# Editing a helical minibinder against a DUF309 protein

The binder covered a mostly helical surface of the DUF309 domain-containing protein from Macrococcus armenti, where aromatic and aliphatic side chains lay among lysines, arginines and glutamates. All structures and binding effects described here were inferred by computation, not observed in experiments.

Target sequence: MKNTLLLFVHYFENKRDYFECHEIMEDSWKCKAHYTKQDFEVVLILFATGLYHLRRNNITGAIRTLRKAQFTLRQIDLSPYHQFIDIHHLDSTLSSLIESEQYRQITFPLKSEMRALFNEQYGTHSDEINDEIIHKHVRRDRTQIINARLKALNDKKPVHKSPDKCHHCNKRQ

Starting binder: DDRRRREEALEMLEALQDLKFEFFENWLDNDDDDDSDAIFNSMSFLFDILLDAFLREVARRRRRRQ

The two are predicted to dock like this:
């Protein structure tokens, strides 16, 4: 949980890659023994998605998504994430983005101890988004899944599934 | 030119990302049941296939240009 949150924040603040934020947190969420639509991971997924929409000037999609993130956040009872994340600041940040309807770079509201761990592991400097953004997605390792699917397409019997049902849970990051 | 091809590749990638997000958001609005979860897992699998097919085609075009 801590390592996944720090990785999420790295892509959120340093890379500004909100699609990868979505994938990181979705993978972690689906690896839980009992994941639900009211989990805190869903709030973070929708927060990143809302910023993705704002940056692309999809205001309608952004506001719908950010409102859903905030509604979900307010439905969640006590969360273990209170030790790591300033929930009040997260809620007020969502309100601010919904009211302004404008993209801005957000510093994720980590609590002090968690911010210190983040700085130790990833540093305080953000990487600039460069012309290599498409190459990052091309380099993403989906080769094993894709090779299995290509083999299934080429065989007479399409019995080959991707590696087991819980493949997302085994992805190393 | 290379800039135009890169912009086209980014537009396609963004379209795939939008499709993924739309499926995720629609799934959130559905009731929690076994059929809804099975549909979501199937759509996630199809998204992975589409994304990979796109990335392989981008890689093939780069090799041809070299």
């Amino acid at each position: 949980m801590k390592n996944t949150l720090l990785l999420f924040v790295h892509y959120f603040e340093n890379k500004r890659d909100y699609f990868e934020c979505h994938e990181i947190m979705e993978d972690s969420w689906k690896c839980k023994a009992h994941y639900t639509k009211q989990d805190f991971e869903v709030v973070l997924i929708l927060f990143a998605t809302g910023l993705y929409h704002l940056r692309r000037n999809n205001i309608t999609g952004a506001i719908r998504t950010l409102r859903k993130a905030q509604f979900t956040l307010r439905q969640i009872d006590l969360s273990p994430y209170h030790q790591f994340i300033d929930i009040h600041h997260l809620d007020s940040t969502l309100s601010s983005l919904i009211e302004s309807e404008q993209y801005r770079q957000i510093t994720f509201p980590l609590k002090s101890e968690m911010r210190a761990l983040f700085n130790e592991q990833y540093g305080t400097h953000s990487d600039e988004i460069n012309d290599e953004i498409i190459h990052k997605h091309v380099r993403r390792d989906r080769t094993q899944i894709i090779n299995a699917r290509l083999k299934a397409l080429n065989d007479k019997k399409p019995v080959h599934k991707s590696p087991d049902k819980c493949h997302h849970c085994n992805k190393r990051q | 030119d290379d800039r135009r091809r890169r912009e086209e590749a980014l537009e396609m990638l963004e379209a795939l990302q939008d499709l993924k997000f739309e499926f995720f958001e629609n799934w959130l609005d559905n009731d929690d049941d076994d059929d809804s979860d099975a549909i979501f897992n199937s759509m996630s699998f199809l998204f992975d296939i589409l994304l990979d097919a796109f990335l392989r085609e981008v890689a093939r075009r780069r090799r041809r240009r070299q």

The 66-residue binder had two helices joined by a loop. Helix 1 ran across the target's Phe19, His22, Trp29 and Tyr52, while helix 2 reached its Lys30 and the stretch from His135 to Arg149. Each candidate was made from the incumbent, meaning the best design up to that point.

## 1. F24N+L28Y+D48Q+D52F

In helix 1, the binder's Phe24 rested against the target's His22, Trp29 and Ile45, and Leu28 against its Lys37, Val42 and Leu46. In helix 2, Asp48 paired with target Arg149 and Asp52 touched target Ile146.

The variant was predicted to bind far less tightly than the incumbent and was dropped. No reliable binding arrangement emerged. Putting a small polar amide into Phe24's hydrophobic surroundings was one plausible cause, but no edit was isolated.

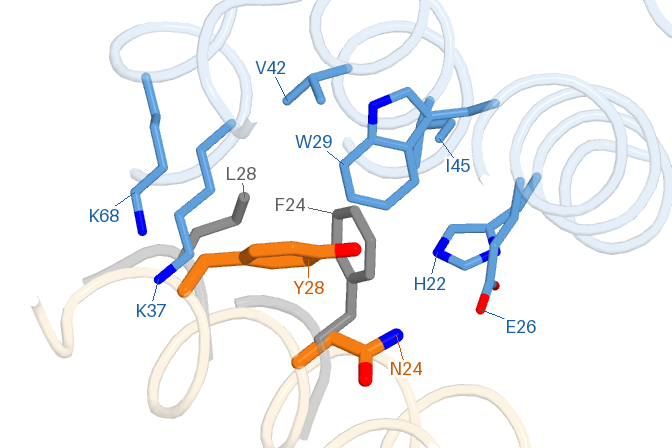
L28Y and F24N laid onto the earlier pose near target Trp29, Val42 and Ile45, with old side chains gray, new ones orange and target residues blue. Only one of the repeated predictions is pictured each time, with dashes for its possible hydrogen bonds; the discussion ignores those that don't recur across predictions.

## 2. Q17Y+K20R

Midway along helix 1, Gln17 touched target Phe19 and hydrogen-bonded to target Tyr52, while Lys20 formed salt bridges with the target's Glu23 and Glu26.

Swapped into the incumbent, these edits left predicted binding about the same and were not kept. Arg20 preserved the salt bridges, as suited another long, positive side chain. Tyr17 lay against the target's Phe19 and Glu23 but gave up the hydrogen bond, perhaps an even trade.

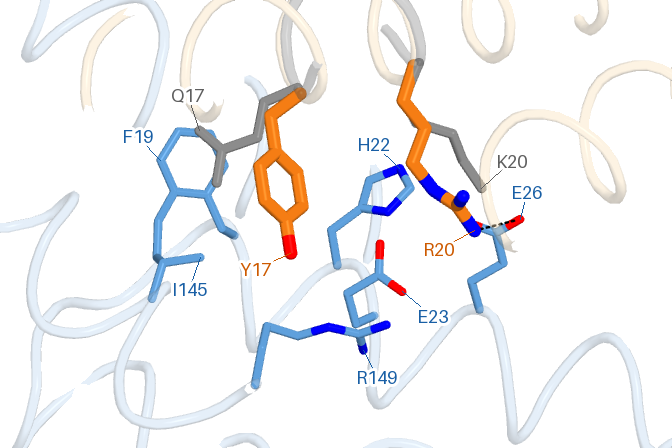
K20R and Q17Y near target Phe19, Glu23 and Glu26, with the old binder laid onto the new pose.

## 3. L13I+L28K+F40L+R56K

Binder Leu13 touched target Ile134, and Leu28 sat against the target's Val42 and Leu46. In helix 2, Phe40 leaned on target Lys30, while the binder's Arg56 had no consistent partner.

The computed effect was strongly unfavorable, and the incumbent stayed. The candidate could not be placed on the target with confidence. A charged lysine in Leu28's nonpolar site would be costly to strip of water, although the other edits may have contributed.

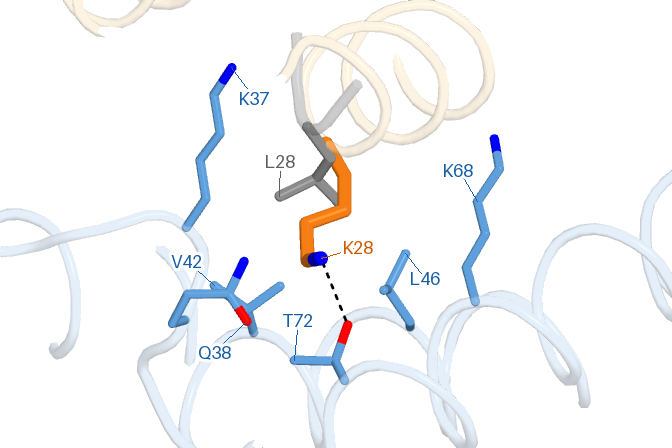
L28K beside target Lys37, Val42, Leu46 and Lys68.

## 4. L10F+D18E

In helix 1, Leu10 touched target Ile134, and Asp18 made a hydrogen bond to target Tyr52 and a salt bridge to target Arg56.

Following these edits, the binder was expected to bind about as tightly as the incumbent, which remained. Glu18 kept the salt bridge and rested against target Tyr52. Phe10 found no lasting contact, but binder Ile49 picked up target Ile146, so small gains and losses may have cancelled.

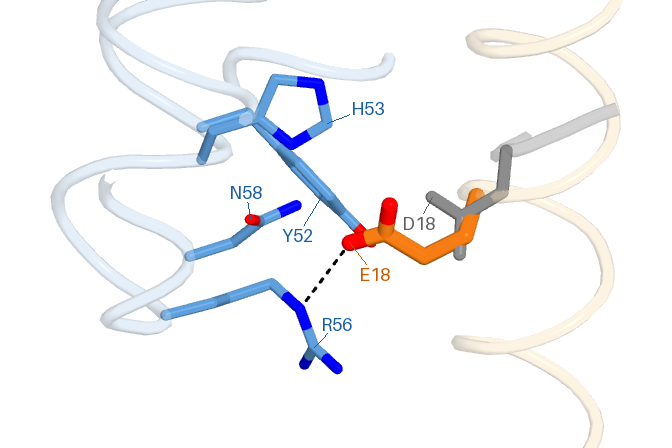
D18E beside target Tyr52 and Arg56.

## 5. Q17N+E25K+L28I+D32E

Binder Gln17 hydrogen-bonded to target Tyr52, Glu25 engaged the target's Arg64 and Thr65, and Leu28 lay against its Val42 and Leu46. Asp32, in the binder's loop, had no regular contact.

As a variant of the incumbent, this was a much weaker predicted binder and was discarded. It had no trustworthy pose to inspect. Lys25 could have been repelled by target Arg64, and isoleucine's branched shape might have fitted position 28 poorly, but these explanations could not be separated.

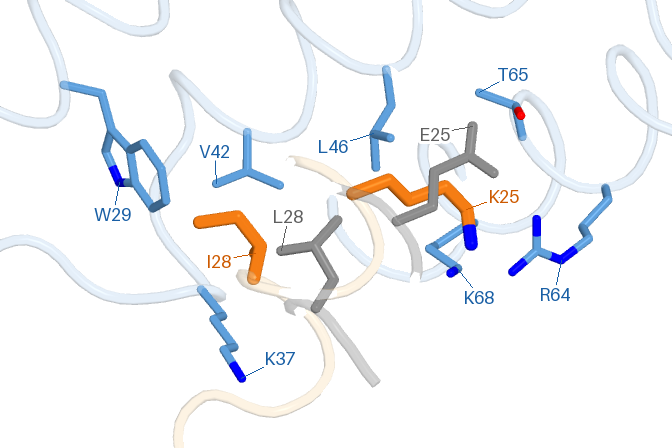
E25K and L28I laid onto the earlier pose near target Val42, Leu46, Arg64 and Lys68.

## 6. E14M+L51W

Glu14 in helix 1 formed a salt bridge with target Arg56, while Leu51 in helix 2 only grazed target Arg142.

With E14M+L51W, the modelled binder held the target about as firmly, so the incumbent stood. Met14 lay against the target's Tyr52 and Arg56, with a backbone hydrogen bond to the tyrosine, and Trp51 reached target Phe19. Losing the salt bridge, along with binder Arg62's hold on target His135, may have offset that packing.

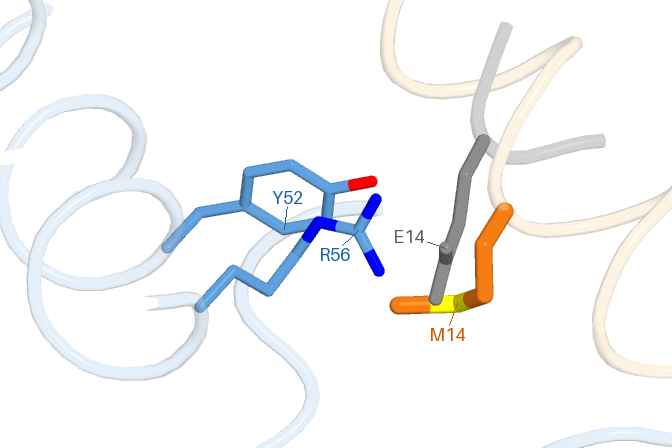
E14M beside target Tyr52 and Arg56.

## 7. I49W+D52Y

In helix 2, Ile49 had no consistent target partner, and Asp52 touched target Ile146.

The variant was predicted to bind about as well as the incumbent and was set aside. Both new rings met target Ile146, while binder Leu13 and Asn41 lost contacts elsewhere. Extra aromatic bulk here seemed to be accommodated without a net reward.

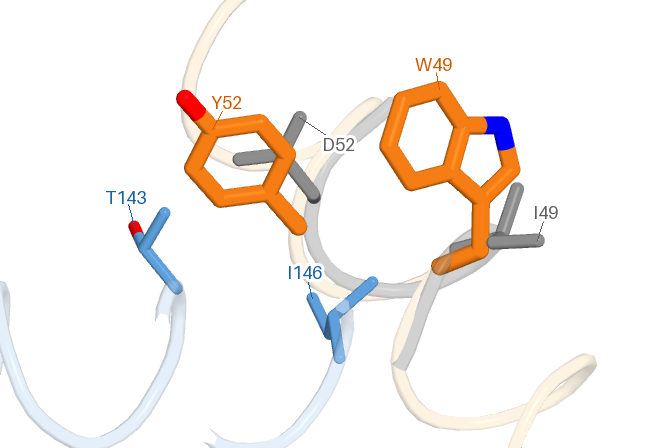
D52Y and I49W near target Thr143 and Ile146, with the old binder laid onto the new pose.

## 8. E14H+L51F

The incumbent still had Glu14 paired with target Arg56 and Leu51 just brushing target Arg142.

Swapped in, E14H+L51F boosted predicted binding, and this candidate became the incumbent. His14 lay against target Arg56 and hydrogen-bonded to it, while Phe51 met target Phe19. Binder Asn41 and Leu55 lost contacts.

Tryptophan at 51 had also reached that phenylalanine in candidate 6, so the contact alone did not explain the gain. The smaller ring may have fitted better, or histidine may have suited the arginine better than methionine by adding a polar bond to its packing.

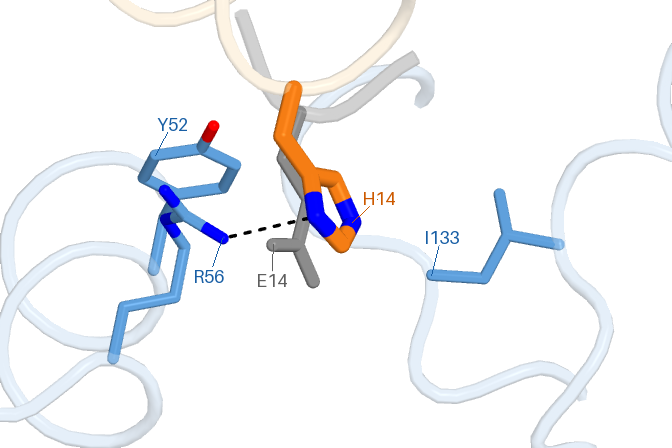
E14H near target Tyr52, Arg56 and Ile133.

## 9. E25F+W27Y

Toward the end of helix 1, Glu25 now bonded to the target's His53 and Arg64. Trp27 rested against the target's Trp29 and Lys37, with a backbone hydrogen bond to the lysine.

The computed effect was favorable, and both edits were carried forward. Phe25 spread across the target's Arg64, Thr65 and Lys68, while binder Glu22 took over the salt bridge to that arginine. Tyr27 retained the contacts with target Lys37. Arginine and lysine have long hydrocarbon stems, so a ring could plausibly cover them while a neighbor balanced the charge.

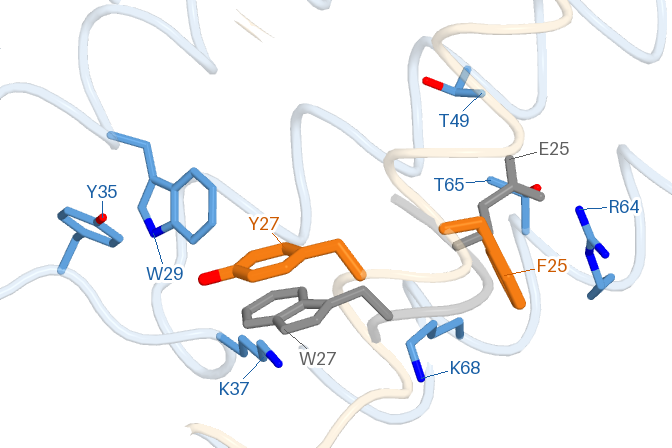
E25F and W27Y among target Trp29, Lys37, Arg64, Thr65 and Lys68.

## 10. D31E+F40Y

Asp31 in the binder's loop skimmed target Lys37, and Phe40 in helix 2 lay against the target's Trp29 and Lys30.

Following these edits, the binder was expected to bind more tightly, and it became the incumbent. Tyr40 rested against the target's Glu26 and Lys30 and hydrogen-bonded to the glutamate. Binder Tyr27 also gained contacts with the target's Trp29 and Lys30. Since Glu31 remained peripheral, the added hydroxyl was the likelier contributor, though it was not tested alone.

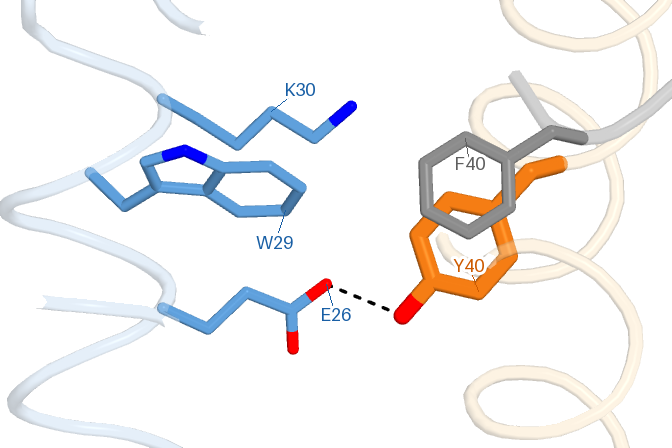
F40Y beside target Glu26, Trp29 and Lys30.

## 11. F45L+R62W

In helix 2, Phe45 covered the target's Ile146, Arg149, Leu150 and Leu153, while Arg62 no longer had a stable partner.

As a variant of the incumbent, this was about equally effective in the prediction and was not adopted. Leu45 kept the target's Arg149 and Leu153, and Trp62 only brushed its Glu132 and Ile134. The patch facing position 45 apparently accepted a smaller hydrophobic side chain.

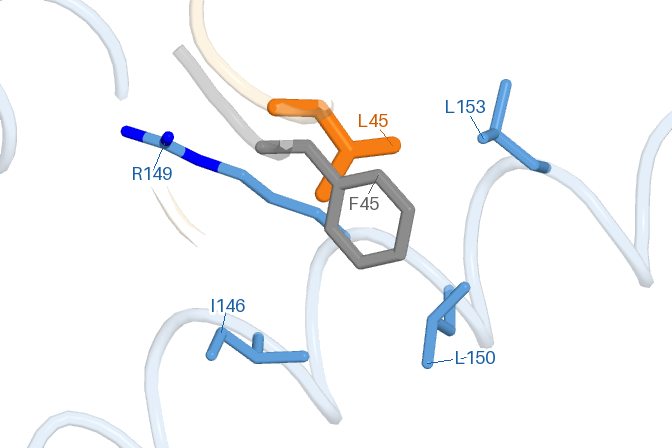
F45L facing target Ile146, Arg149, Leu150 and Leu153.

## 12. A9E+Q17Y+S44T+D52Q

In helix 1, Ala9 had no regular contact, and Gln17 engaged the target's Phe19 and Tyr52. In helix 2, Ser44 hydrogen-bonded to target Arg149, and Asp52 now lacked a consistent partner.

With these edits, the modelled binder held the target more firmly, and all were kept. Tyr17 lay against the target's Phe19 and Tyr52 and hydrogen-bonded to its His137. Thr44 added packing to the bond with target Arg149, Gln52 met target Ile146, and Glu9 grazed target Ile134. Binder Asp18 lost its salt bridge.

Q17Y had brought no gain alongside K20R in candidate 2, so either its value depended on context or the other edits supplied the improvement.

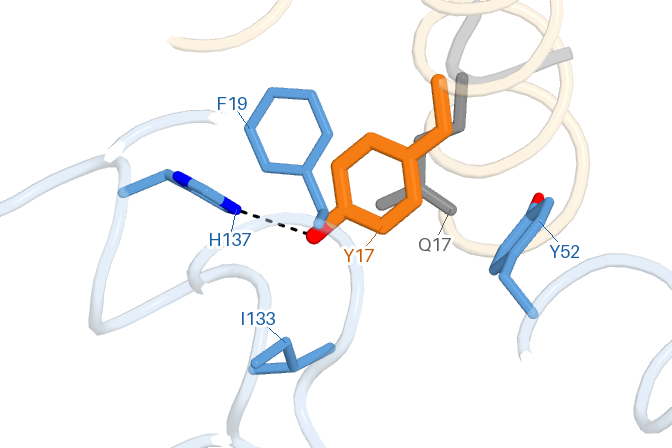
Q17Y among target Phe19, Tyr52 and His137.

## 13. F21V+L55M

Phe21 in helix 1 nestled among the target's Phe19, His22, Thr49 and Tyr52. Leu55 in helix 2 touched the target's His137 and Val138.

The variant was predicted to bind far less tightly than the incumbent and was rejected. Val21 reached only target Thr49, whereas Met55 kept leucine's partners and added target Ile134. That pointed to the missing ring as the likely cause, with valine too short to fill its space.

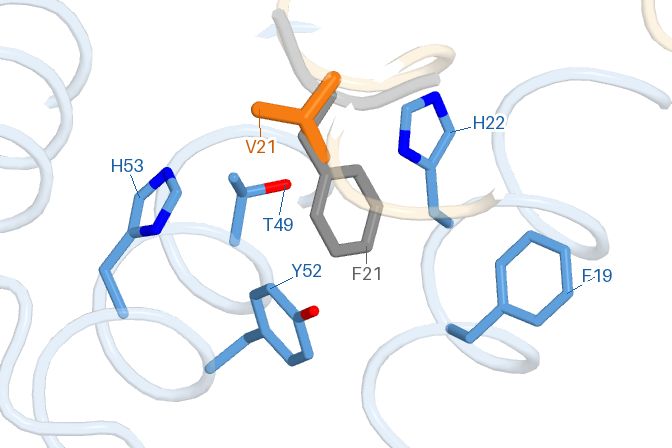
F21V among target Phe19, His22, Thr49 and Tyr52.

## 14. N41E+F45L

In helix 2, Asn41 made only glancing contact with the target's Lys30, Ala152 and Leu153, while Phe45 lay against its Arg149, Leu150 and Leu153.

Swapped into the incumbent, the pair did not appreciably alter predicted binding and was left out. Glu41 formed a salt bridge with target Lys30, and Leu45 touched the target's Ile146 and Leu150. Charge pairs at an interface's edge compete with water, which may explain the lack of benefit.

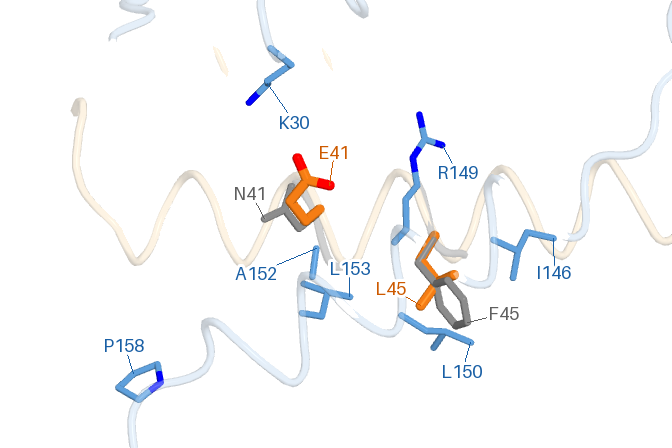
F45L and N41E near target Lys30, Ile146, Leu150 and Leu153.

## 15. D1S+F45L

Asp1, at the binder's N-terminus, had no persistent contact, and Phe45 still covered the target's Arg149, Leu150 and Leu153.

The computed effect was roughly neutral, and the incumbent stayed. Ser1 remained unengaged, and Leu45 touched the target's Arg149 and Leu150. With its companion edit off the interface, this was the clearest sign that leucine could stand in for Phe45.

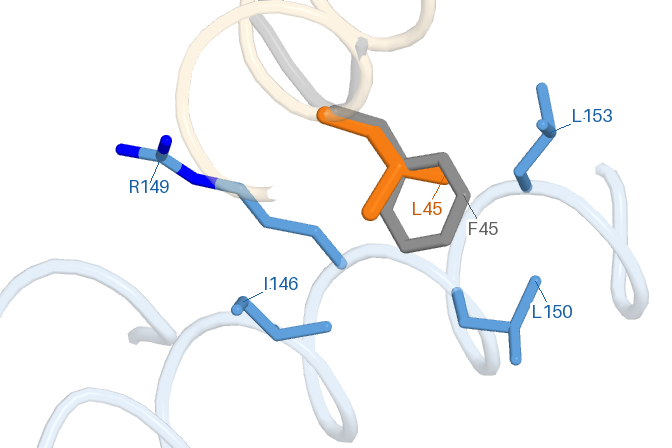
F45L beside target Arg149, Leu150 and Leu153.

## 16. A59R+R62W

Near the end of helix 2, Ala59 lightly touched target Val138, and Arg62 skimmed the target's Glu132 and Ile134.

Following these edits, the binder was expected to bind about as tightly as before, and neither was retained. Arg59 hydrogen-bonded to the backbone of target Val138, and Trp62 covered the target's Ile134, His135 and Val138. Binder Phe45 lost target Arg149, but the contacts did not clearly explain why the additions brought no gain.

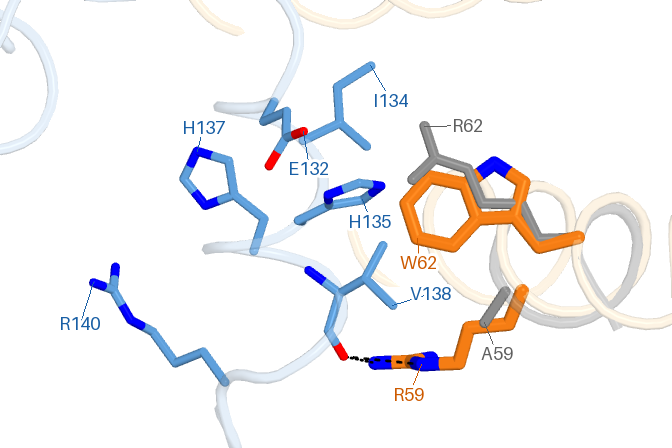
R62W and A59R near target Ile134, His135 and Val138.

## 17. N30S+S42A

Asn30 in the binder's loop made a backbone hydrogen bond to target Lys37, and Ser42 in helix 2 grazed target Leu153.

This variant was predicted to be about as effective as the incumbent, which remained. Ser30 kept the backbone bond and added a side-chain bond to the same lysine, while Ala42 settled against target Leu153. Binder Asp33 and Ser36 let go of that lysine, suggesting that it had simply exchanged partners.

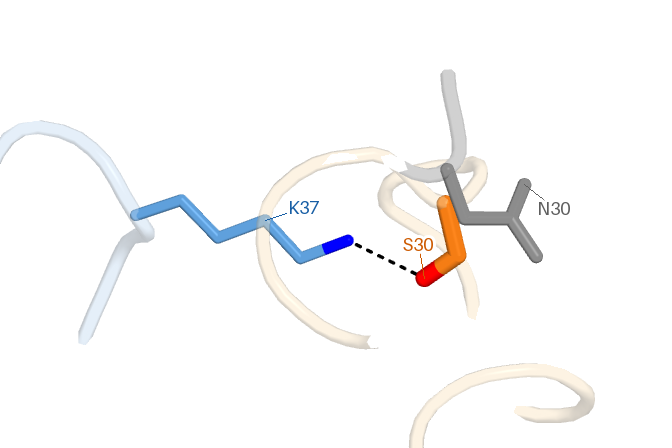
N30S beside target Lys37.

## 18. L10M+D37N

Leu10 in helix 1 touched target Ile134, and Asp37 in helix 2 formed a salt bridge with target Lys30.

With L10M+D37N, the modelled binder held the target about as firmly, and the incumbent stood. Met10 preserved the hydrophobic contact, while Asn37 had no lasting partner. The lost salt bridge therefore appeared to contribute little.

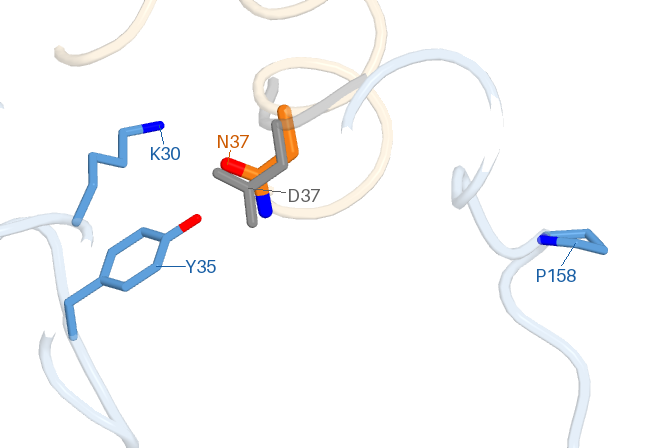
D37N near target Lys30 and Tyr35.

## The final design and what this target wanted

Candidate 12 was the overall best, with far better predicted binding than the start. It carried A9E+E14H+Q17Y+E25F+W27Y+D31E+F40Y+S44T+L51F+D52Q.

Final binder: DDRRRREEELEMLHALYDLKFEFFFNYLDNEDDDDSDAIYNSMTFLFDILFQAFLREVARRRRRRQ

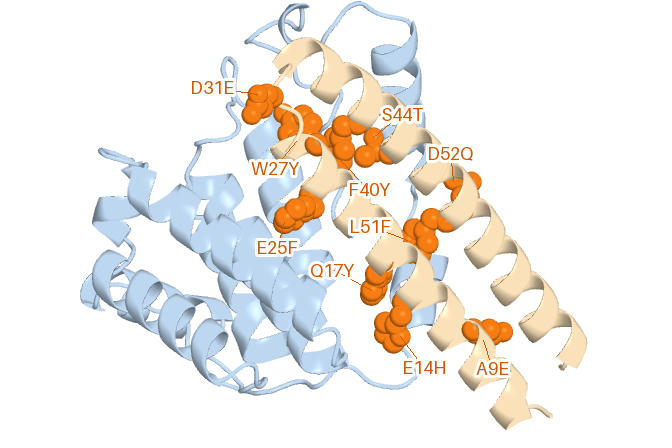
The final complex, with the target pale blue, the binder pale orange and side chains that differ from the start as orange spheres.

The predictions favored a hydrophobic core on helix 1. Binder Phe21 sat among the target's Phe19, His22 and Tyr52, while binder Phe24 and Leu28 covered the target's Trp29, Val42, Ile45 and Leu46. Every large predicted loss included an edit to one of these binder residues, though always alongside other edits.

Around that core, the predictions favored rings, often ones able to hydrogen-bond: His14 at target Arg56, Tyr17 at target His137, Tyr27 at target Lys37 and Tyr40 at target Glu26. Phe25 lay along the target's Arg64 and Lys68, and Phe51 ended up against its His137 and Arg142. These arrived in combinations, so their individual worth remained uncertain. Charge pairing also persisted, with a positive residue at binder position 20 facing the target's Glu23 and Glu26, and binder Asp48 facing target Arg149.

The predictions argued against shrinking the core phenylalanines, replacing Leu28 or, more tentatively, putting a positive charge at position 25. They accepted phenylalanine or leucine at binder position 45, and showed little reward for salt bridges to target Lys30 or extra bulk at the end of helix 2.